A two-helix minibinder against a fungal Ig-like domain

The target was an Ig-like domain-containing protein from Nectriaceae, possibly a single domain of it, with the sequence: MATRELLIVILNHTNEELIAESEWPPLNHGEWSKTLDLQPPQTILAGESGMLRCKSSHMGGGVDGSITYRIVGVEGRNEVAFIWSLPYVGANKFNACCAVSDFTVEILGGRGKEAVVVFVFGPAKMADVSPGDGVWAAVTRNPVECAKNLVGGFNRN

The starting design was a minibinder of 66 residues: MRFRDLSRREQLLLRAFRRLARNAYDDGDPEVKEKELRRFAEYLARYIPGFTPDDFYRLLEESAGE

In silico complex, binder last:
């Protein structure tokens, strides 16, 4: 029985600090790693990285969830969310949400049963440097569409 | 840059990118793999002081696992 594992790397490629929105990021399926260094970080400082790992908890189960950070120093709807789905059958899927037009997210990797995905949170002009490379533009800015991708808490319609 | 001098977080980051590259080799389209590997190397070098993109490629060829 093949299991699913996801190692998530978040690169904070901005001058802003990221602070976790909640103590307990929601997971639809799977569980966070028991390894202390790979549990969801509370803070990701400007120019630094965060690393977290989750894996399937049941035979035939997938891994899917999200994590949301508040962007310190930005007013209003100042959150960025990183979203993943590794189903037992079918393709892995990844998405990001950020209503703040100054920022974007690039998504790299994510292939395989023991996948690694990199979410690069950066200034919006970062996407302009590599238009048409296919991975950019993963960022959902519309709150309603964003809510359809989130697990359990960001938007409670 | 020596592995001993890296912070624990930087060491984990390096391991993550090595696994990322391995997955690109195993299942990916060759043309997409090369673009992804270059981007991996460039990002990794930005987040580990003193680490160069060539260090990443050398690490892939040596299959070093820390």
């Amino acid at each position: 029985m093949a299991t699913r594992e996801l190692l998530i790397v978040i690169l904070n490629h901005t001058n802003e600090e990221l602070i976790a929105e909640s103590e307990w990021p929601p997971l639809n399926h799977g569980e966070w790693s028991k390894t202390l260094d790979l549990q969801p970080p509370q803070t990701i400082l400007a120019g630094e990285s965060g690393m977290l790992r989750c894996k399937s908890s049941h035979m035939g189960g997938g891994v899917d969830g999200s994590i949301t950070y508040r962007i310190v120093g930005v007013e209003g709807r100042n959150e960025v969310a990183f979203i993943w789905s590794l189903p037992y059958v079918g393709a892995n899927k990844f998405n990001a949400c950020c209503a703040v037009s100054d920022f974007t997210v690039e998504i790299l990797g994510g292939r395989g049963k023991e996948a690694v995905v990199v979410f690069v949170f950066g200034p919006a002009k970062m996407a302009d440097v590599s238009p048409g490379d296919g991975v950019w533009a993963a960022v959902t800015r519309n709150p309603v569409e964003c809510a359809k991708n989130l697990v359990g808490g960001f938007n409670r319609n | 840059m020596r592995f001993r001098d890296l912070s624990r977080r930087e060491q984990l980051l390096l391991r993550a990118f090595r696994r990322l590259a391995r997955n690109a080799y195993d299942d990916g389209d060759p043309e997409v793999k090369e673009k992804e590997l270059r981007r991996f190397a460039e990002y990794l070098a930005r987040y580990i002081p003193g680490f160069t993109p060539d260090d990443f490629y050398r690490l892939l060829e040596e299959s070093a696992g820390e």

The site was a stretch of β-sheet bearing the target's hydrophobic L11, M51, L108, V116, V118 and V120, with polar residues such as H13, D37, E106, R111 and E114 around them. Two binder helices lay across it, the first contributing residues from R8 to N23 and the second from K35 to Y47. All structures and binding outcomes described here were computed rather than measured.

The first design combined R19V, L20F and F40Y and was predicted to bind far worse, with no reliable placement on the target. Binder R19 had paired with target E5, R19 and L20 had both rested on target V116, and F40 had lain against target L108. Losing a charge pair or crowding the sheet could each have been responsible.

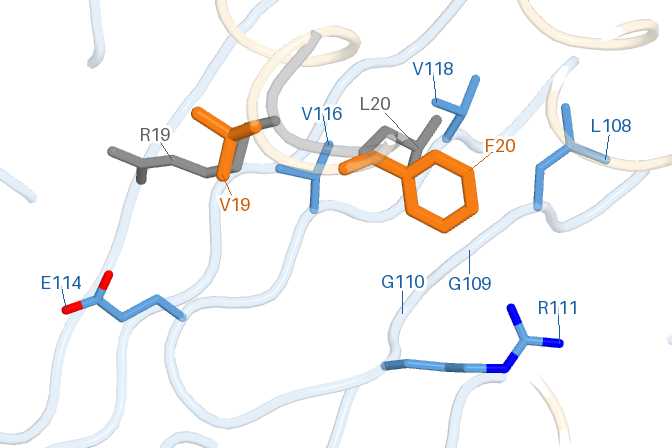
L20F and R19V near target E114, V116 and V118, with old side chains in gray, new ones in orange and target residues in blue, as in all close-ups. Dashes in these pictures mark polar contacts in a single prediction; some don't hold up in repeat predictions, and the text doesn't count them.

R9L, N23Q and Y47R, made on the starting design, sent computed binding sharply down and left the binder's position uncertain. Binder R9 had formed a salt bridge with target E48, N23 had hydrogen-bonded to the backbone of target R111 and E114, and Y47 had lain among target L11, H13, G47 and E48. Backbone hydrogen bonds demand precise reach, so even glutamine's extra carbon may have mattered.

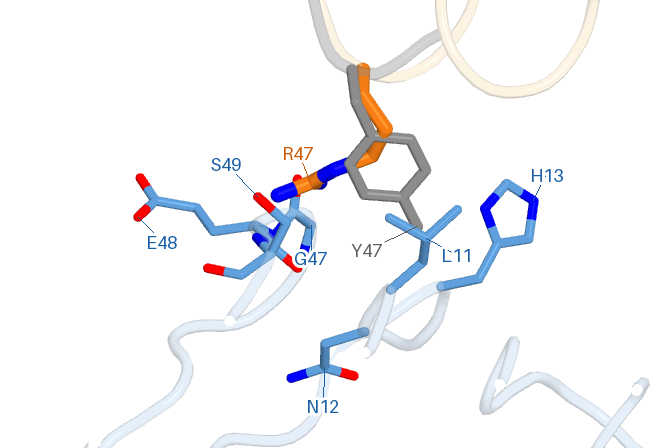
Y47R beside target L11, H13 and E48.

The combination of L12Y, R39N and F40H was predicted to be severely damaging, and no dependable complex emerged. Binder L12 had touched target D37 and M51. Asparagine could not reproduce the salt bridge from binder R39 to target E106, and histidine offered target L108 a more polar partner than F40 had.

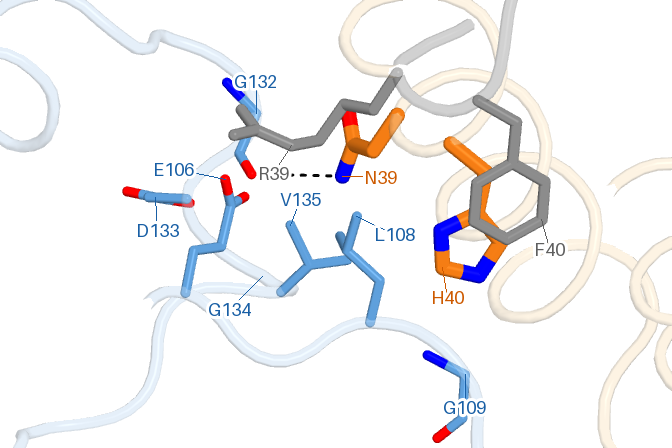
R39N and F40H near target E106 and L108.

With R8E, F17L and F40Y, predicted binding again fell steeply, and the docking became unreliable. R8E put an acid where arginine had paired with target D37, inviting repulsion. The other mutations altered the rings covering target V118 and L108, so no single cause could be assigned.

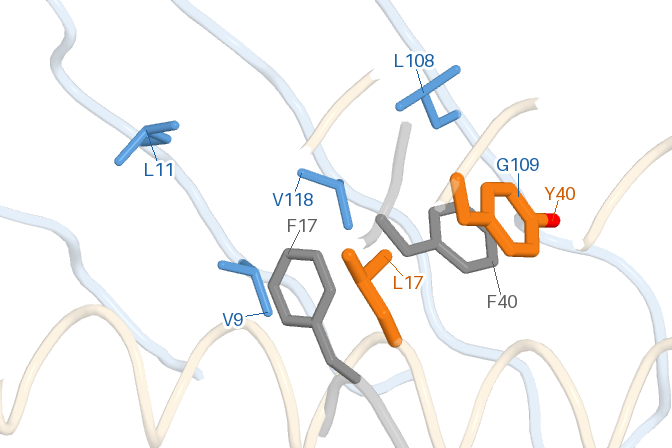
F40Y and F17L near target L108 and V118.

R8L, R39E and Y47F together were predicted to be strongly deleterious, giving no credible bound arrangement. Both arginines had paired with target acids, D37 and E106, and the new binder E39 would have faced a like charge. Y47F also removed a hydroxyl from a residue that had hydrogen-bonded around target H13.

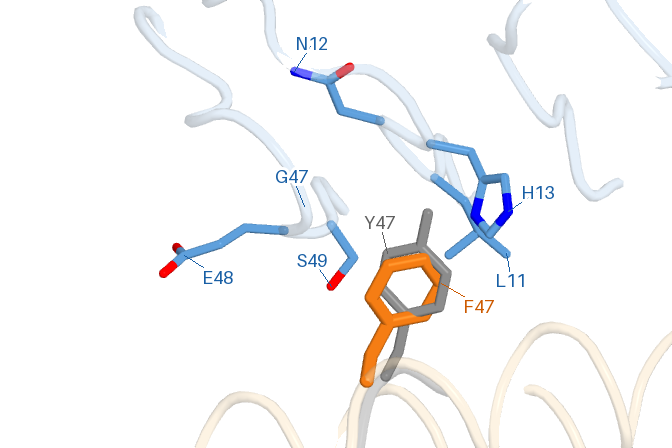
Y47F beside target L11, N12 and H13.

L12Y alone was predicted to bind worse than the starting design. The tyrosine kept leucine's contacts with target D37 and M51 and also reached target L38. Elsewhere, binder Y25 met target R111, while binder E36 lost its salt bridge to that arginine. The larger ring may have disturbed the seating of the helices.

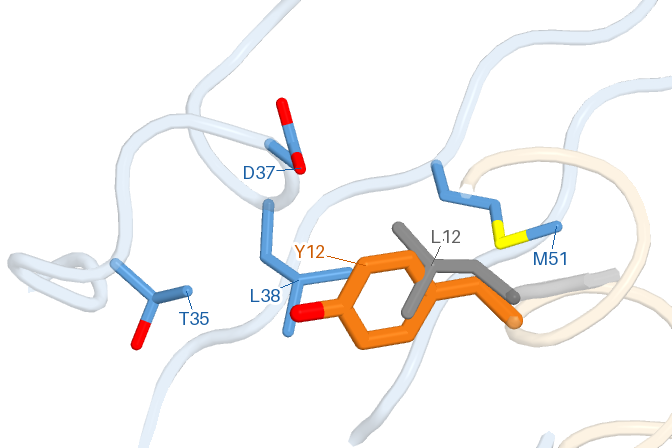
L12Y among target D37, L38 and M51.

Computed binding dropped a long way with E36A, R39M and Y47F, and the binder could not be placed with confidence. Besides losing the tyrosine hydroxyl, this design gave up the salt bridges from binder E36 to target R111 and from binder R39 to target E106, which plausibly helped hold the second helix in register.

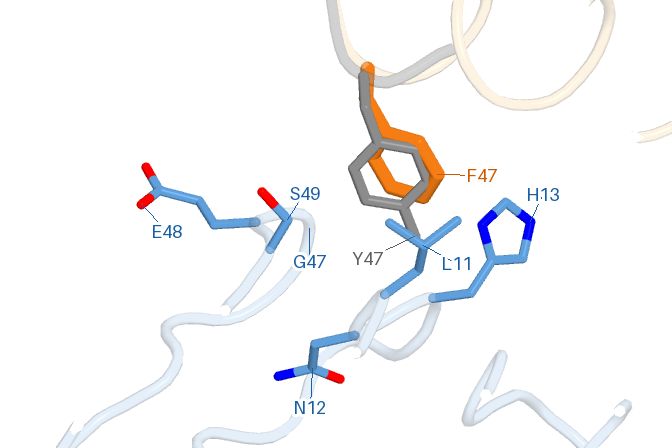
Y47F near target L11, H13 and G47.

The single mutation L12I was predicted to be highly damaging, leaving no trustworthy complex. Isoleucine matches leucine in size but branches closer to the backbone, which suits a helix less well and changes the surface offered to target D37 and M51. Together with L12Y, this suggested a need for leucine's particular shape. The starting design remained the best design so far.

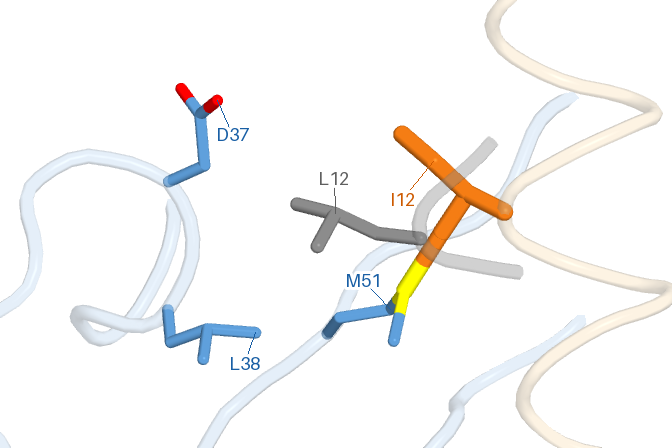
L12I beside target D37, L38 and M51.

L20A, D27E and K35R were predicted to be beneficial as a set. Alanine still touched target V116, and binder E27 lay against target R111, where the shorter aspartate had made no lasting contact. Binder R35 gave up lysine's salt bridge with target D133 and only grazed target L108. Binder N23 also settled against target R111, and E36 gained a hydrogen bond to the backbone of target G109. A smaller residue 20 may have let this loop sit closer, although no mutation was tested separately. All three were carried forward.

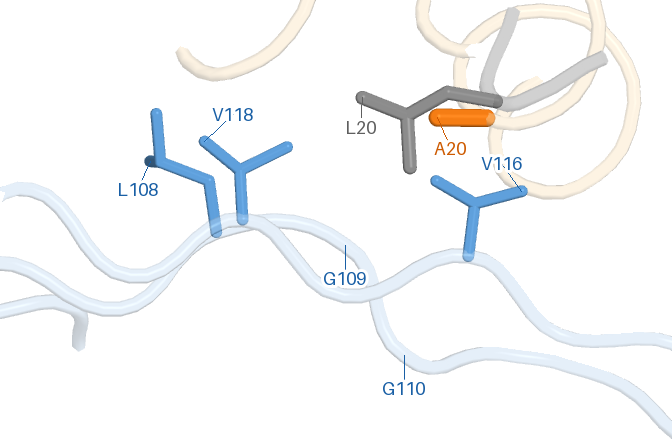
L20A facing target L108, V116 and V118.

Adding R19K raised computed binding further, and this became the best design so far. By this stage binder R19 touched only target V116. Lysine kept that contact, lay along target E114 and formed a salt bridge with it, so its shorter reach apparently placed the positive charge more usefully.

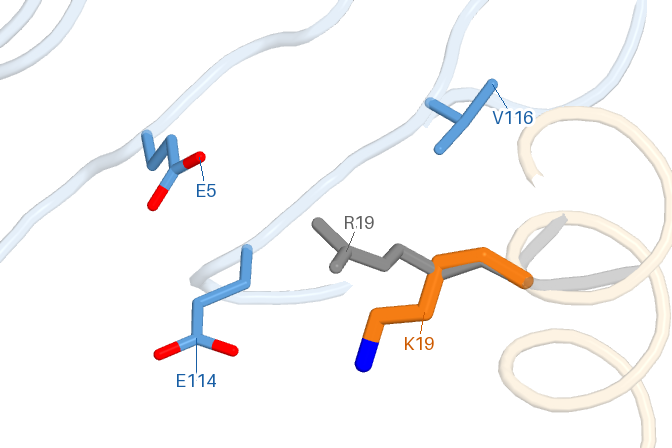
R19K near target E5, E114 and V116.

The design carrying K19E, A24V and E36S was predicted to bind much worse and found no well-defined position. K19E reversed the charge facing target E114, and A24V added bulk beside target R111. Serine was uncharged and probably too short to replace the bonds from binder E36 to target R111 and G109. These mutations were dropped.

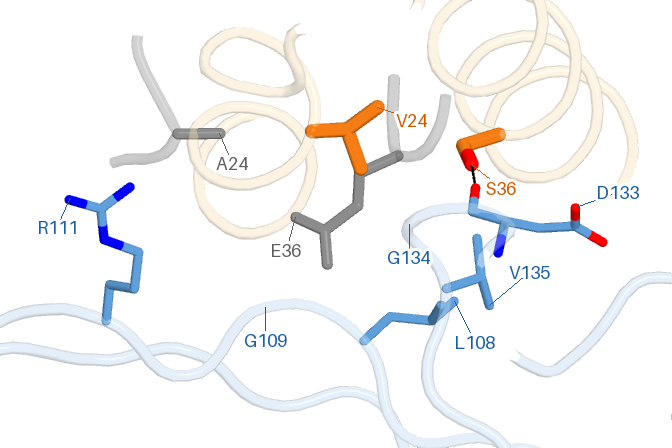
E36S and A24V near target G109 and R111.

R8H, K33V and Y47L were together predicted to be advantageous. Histidine exchanged the salt bridge with target D37 for a hydrogen bond, and binder residue 33 had no stable target contact before or after. Leucine kept only the contact with target L11, giving up tyrosine's hydrogen bonds to target N12 and H13 and its contacts with G47 and E48. Binder F17 now also reached target L11 and A24 rested on target R111, though binder D29 came near the like-charged target D133. Better hydrophobic packing may have outweighed the losses, but the contacts did not clearly explain the gain. This became the best design so far, and it showed that the tyrosine was dispensable in this setting.

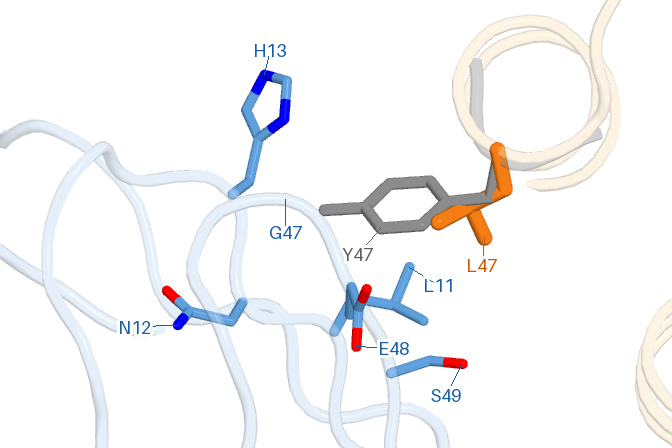
Y47L beside target L11, N12 and H13.

L37V was predicted to be neutral and was not kept. Neither side chain at binder position 37 made a persistent contact with the target. The contact between binder A24 and target R111 disappeared at no evident cost.

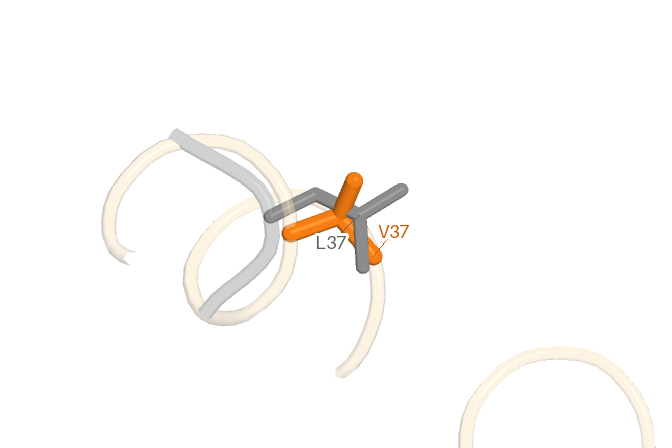
L37V, with no target residue close enough to be drawn.

G28L was predicted to be very deleterious, and the modelled complex lost its definition. Binder G28 sat in the loop between the helices, just brushing target R111 and D133. Leucine may have collided with the target or strained a turn that needed glycine's backbone freedom.

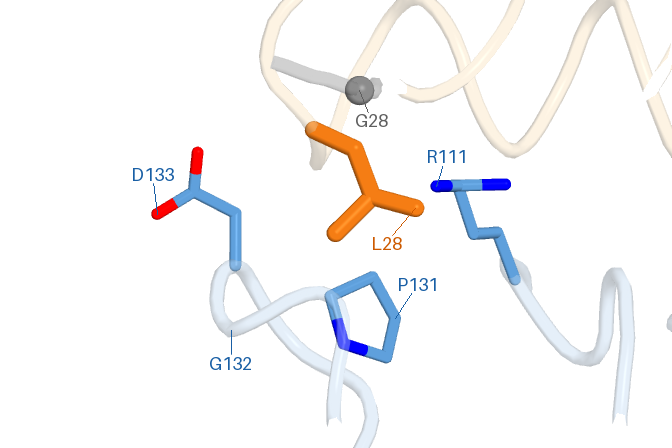
G28L near target R111, P131 and D133.

Computed binding went down with R9T. In the best design so far, binder R9 hydrogen-bonded to the side chain and backbone of target S49 and lay across target M51, whereas threonine held no contact. The binder shifted, bringing F17 onto target V9 but separating L12 from target D37 and A24 from target R111. The long arginine seemed to anchor this end of the helix, and it was retained.

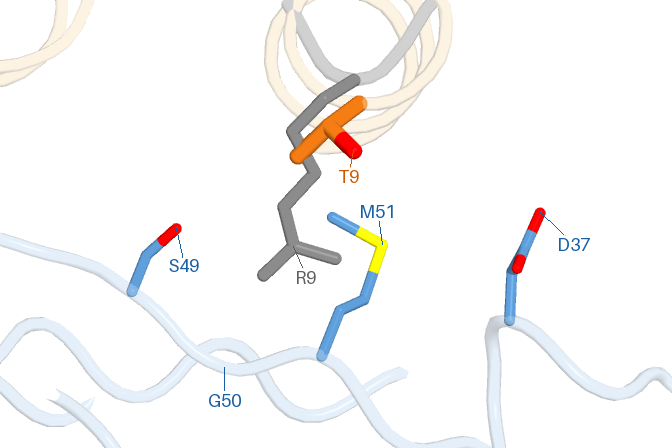
R9T near target S49, G50 and M51.

L13Y was predicted to be tolerated, with binding about unchanged. Leucine had touched only target M51, while tyrosine also reached target V9 and S49 and hydrogen-bonded to S49 and the backbone of G50. Binder F17 moved from target L11 to V9, Y43 met target H13, A24 left target R111, and D29 drew away from target D133. The richer contacts brought no net predicted gain, perhaps because the hydroxyl traded bonds with water for bonds with protein, and the mutation was not adopted.

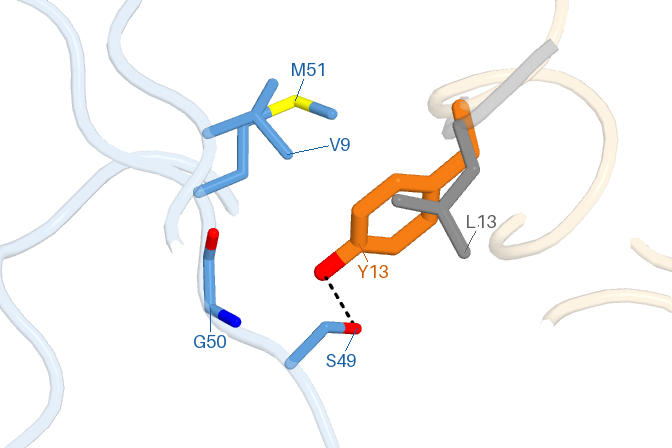
L13Y among target V9, S49, G50 and M51.

The best design overall carried R8H, R19K, L20A, D27E, K33V, K35R and Y47L. It was predicted to bind far better than the starting design, through a confidently modelled interface, and its sequence was: MRFRDLSHREQLLLRAFRKAARNAYDEGDPEVVERELRRFAEYLARLIPGFTPDDFYRLLEESAGE

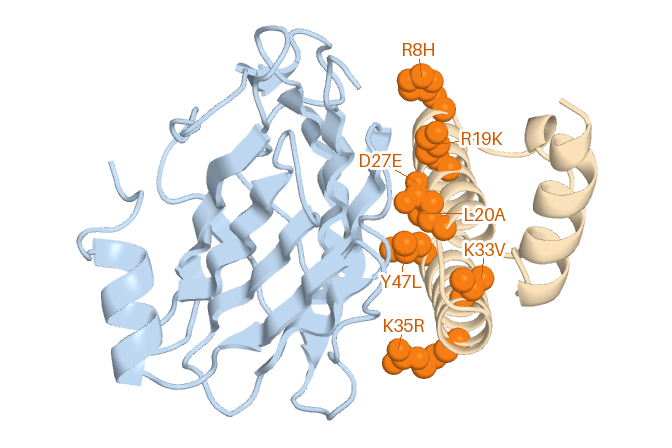
The final complex, with the target in pale blue, the binder in pale orange and the side chains that differ from the start as orange spheres.

The predictions favored a well-fitted hydrophobic cover for the sheet. Binder L12 and L13 lay on target M51, F17 on L11 and V118, a small A20 on V116, F40 on L108, Y43 on L11, L108 and V120, and L47 on L11. Position 12 preferred leucine to both alternatives tried, while position 13 also accepted tyrosine.

Around that core, the predictions favored polar side chains of the right reach. Single mutations supported binder R9 at target S49 and K19 at target E114. Less directly supported were binder H8 at target D37, R39 at target E106, R46 at target H13, and N23, E27 and E36 around target R111. The changes to avoid were β-branching at binder position 12, shortening R9 to threonine and putting a bulky residue in place of G28. On the evidence of combined mutations only, the predictions also disfavored acids facing target D37, E106 or E114, a large ring at position 20 and more polar replacements for F40.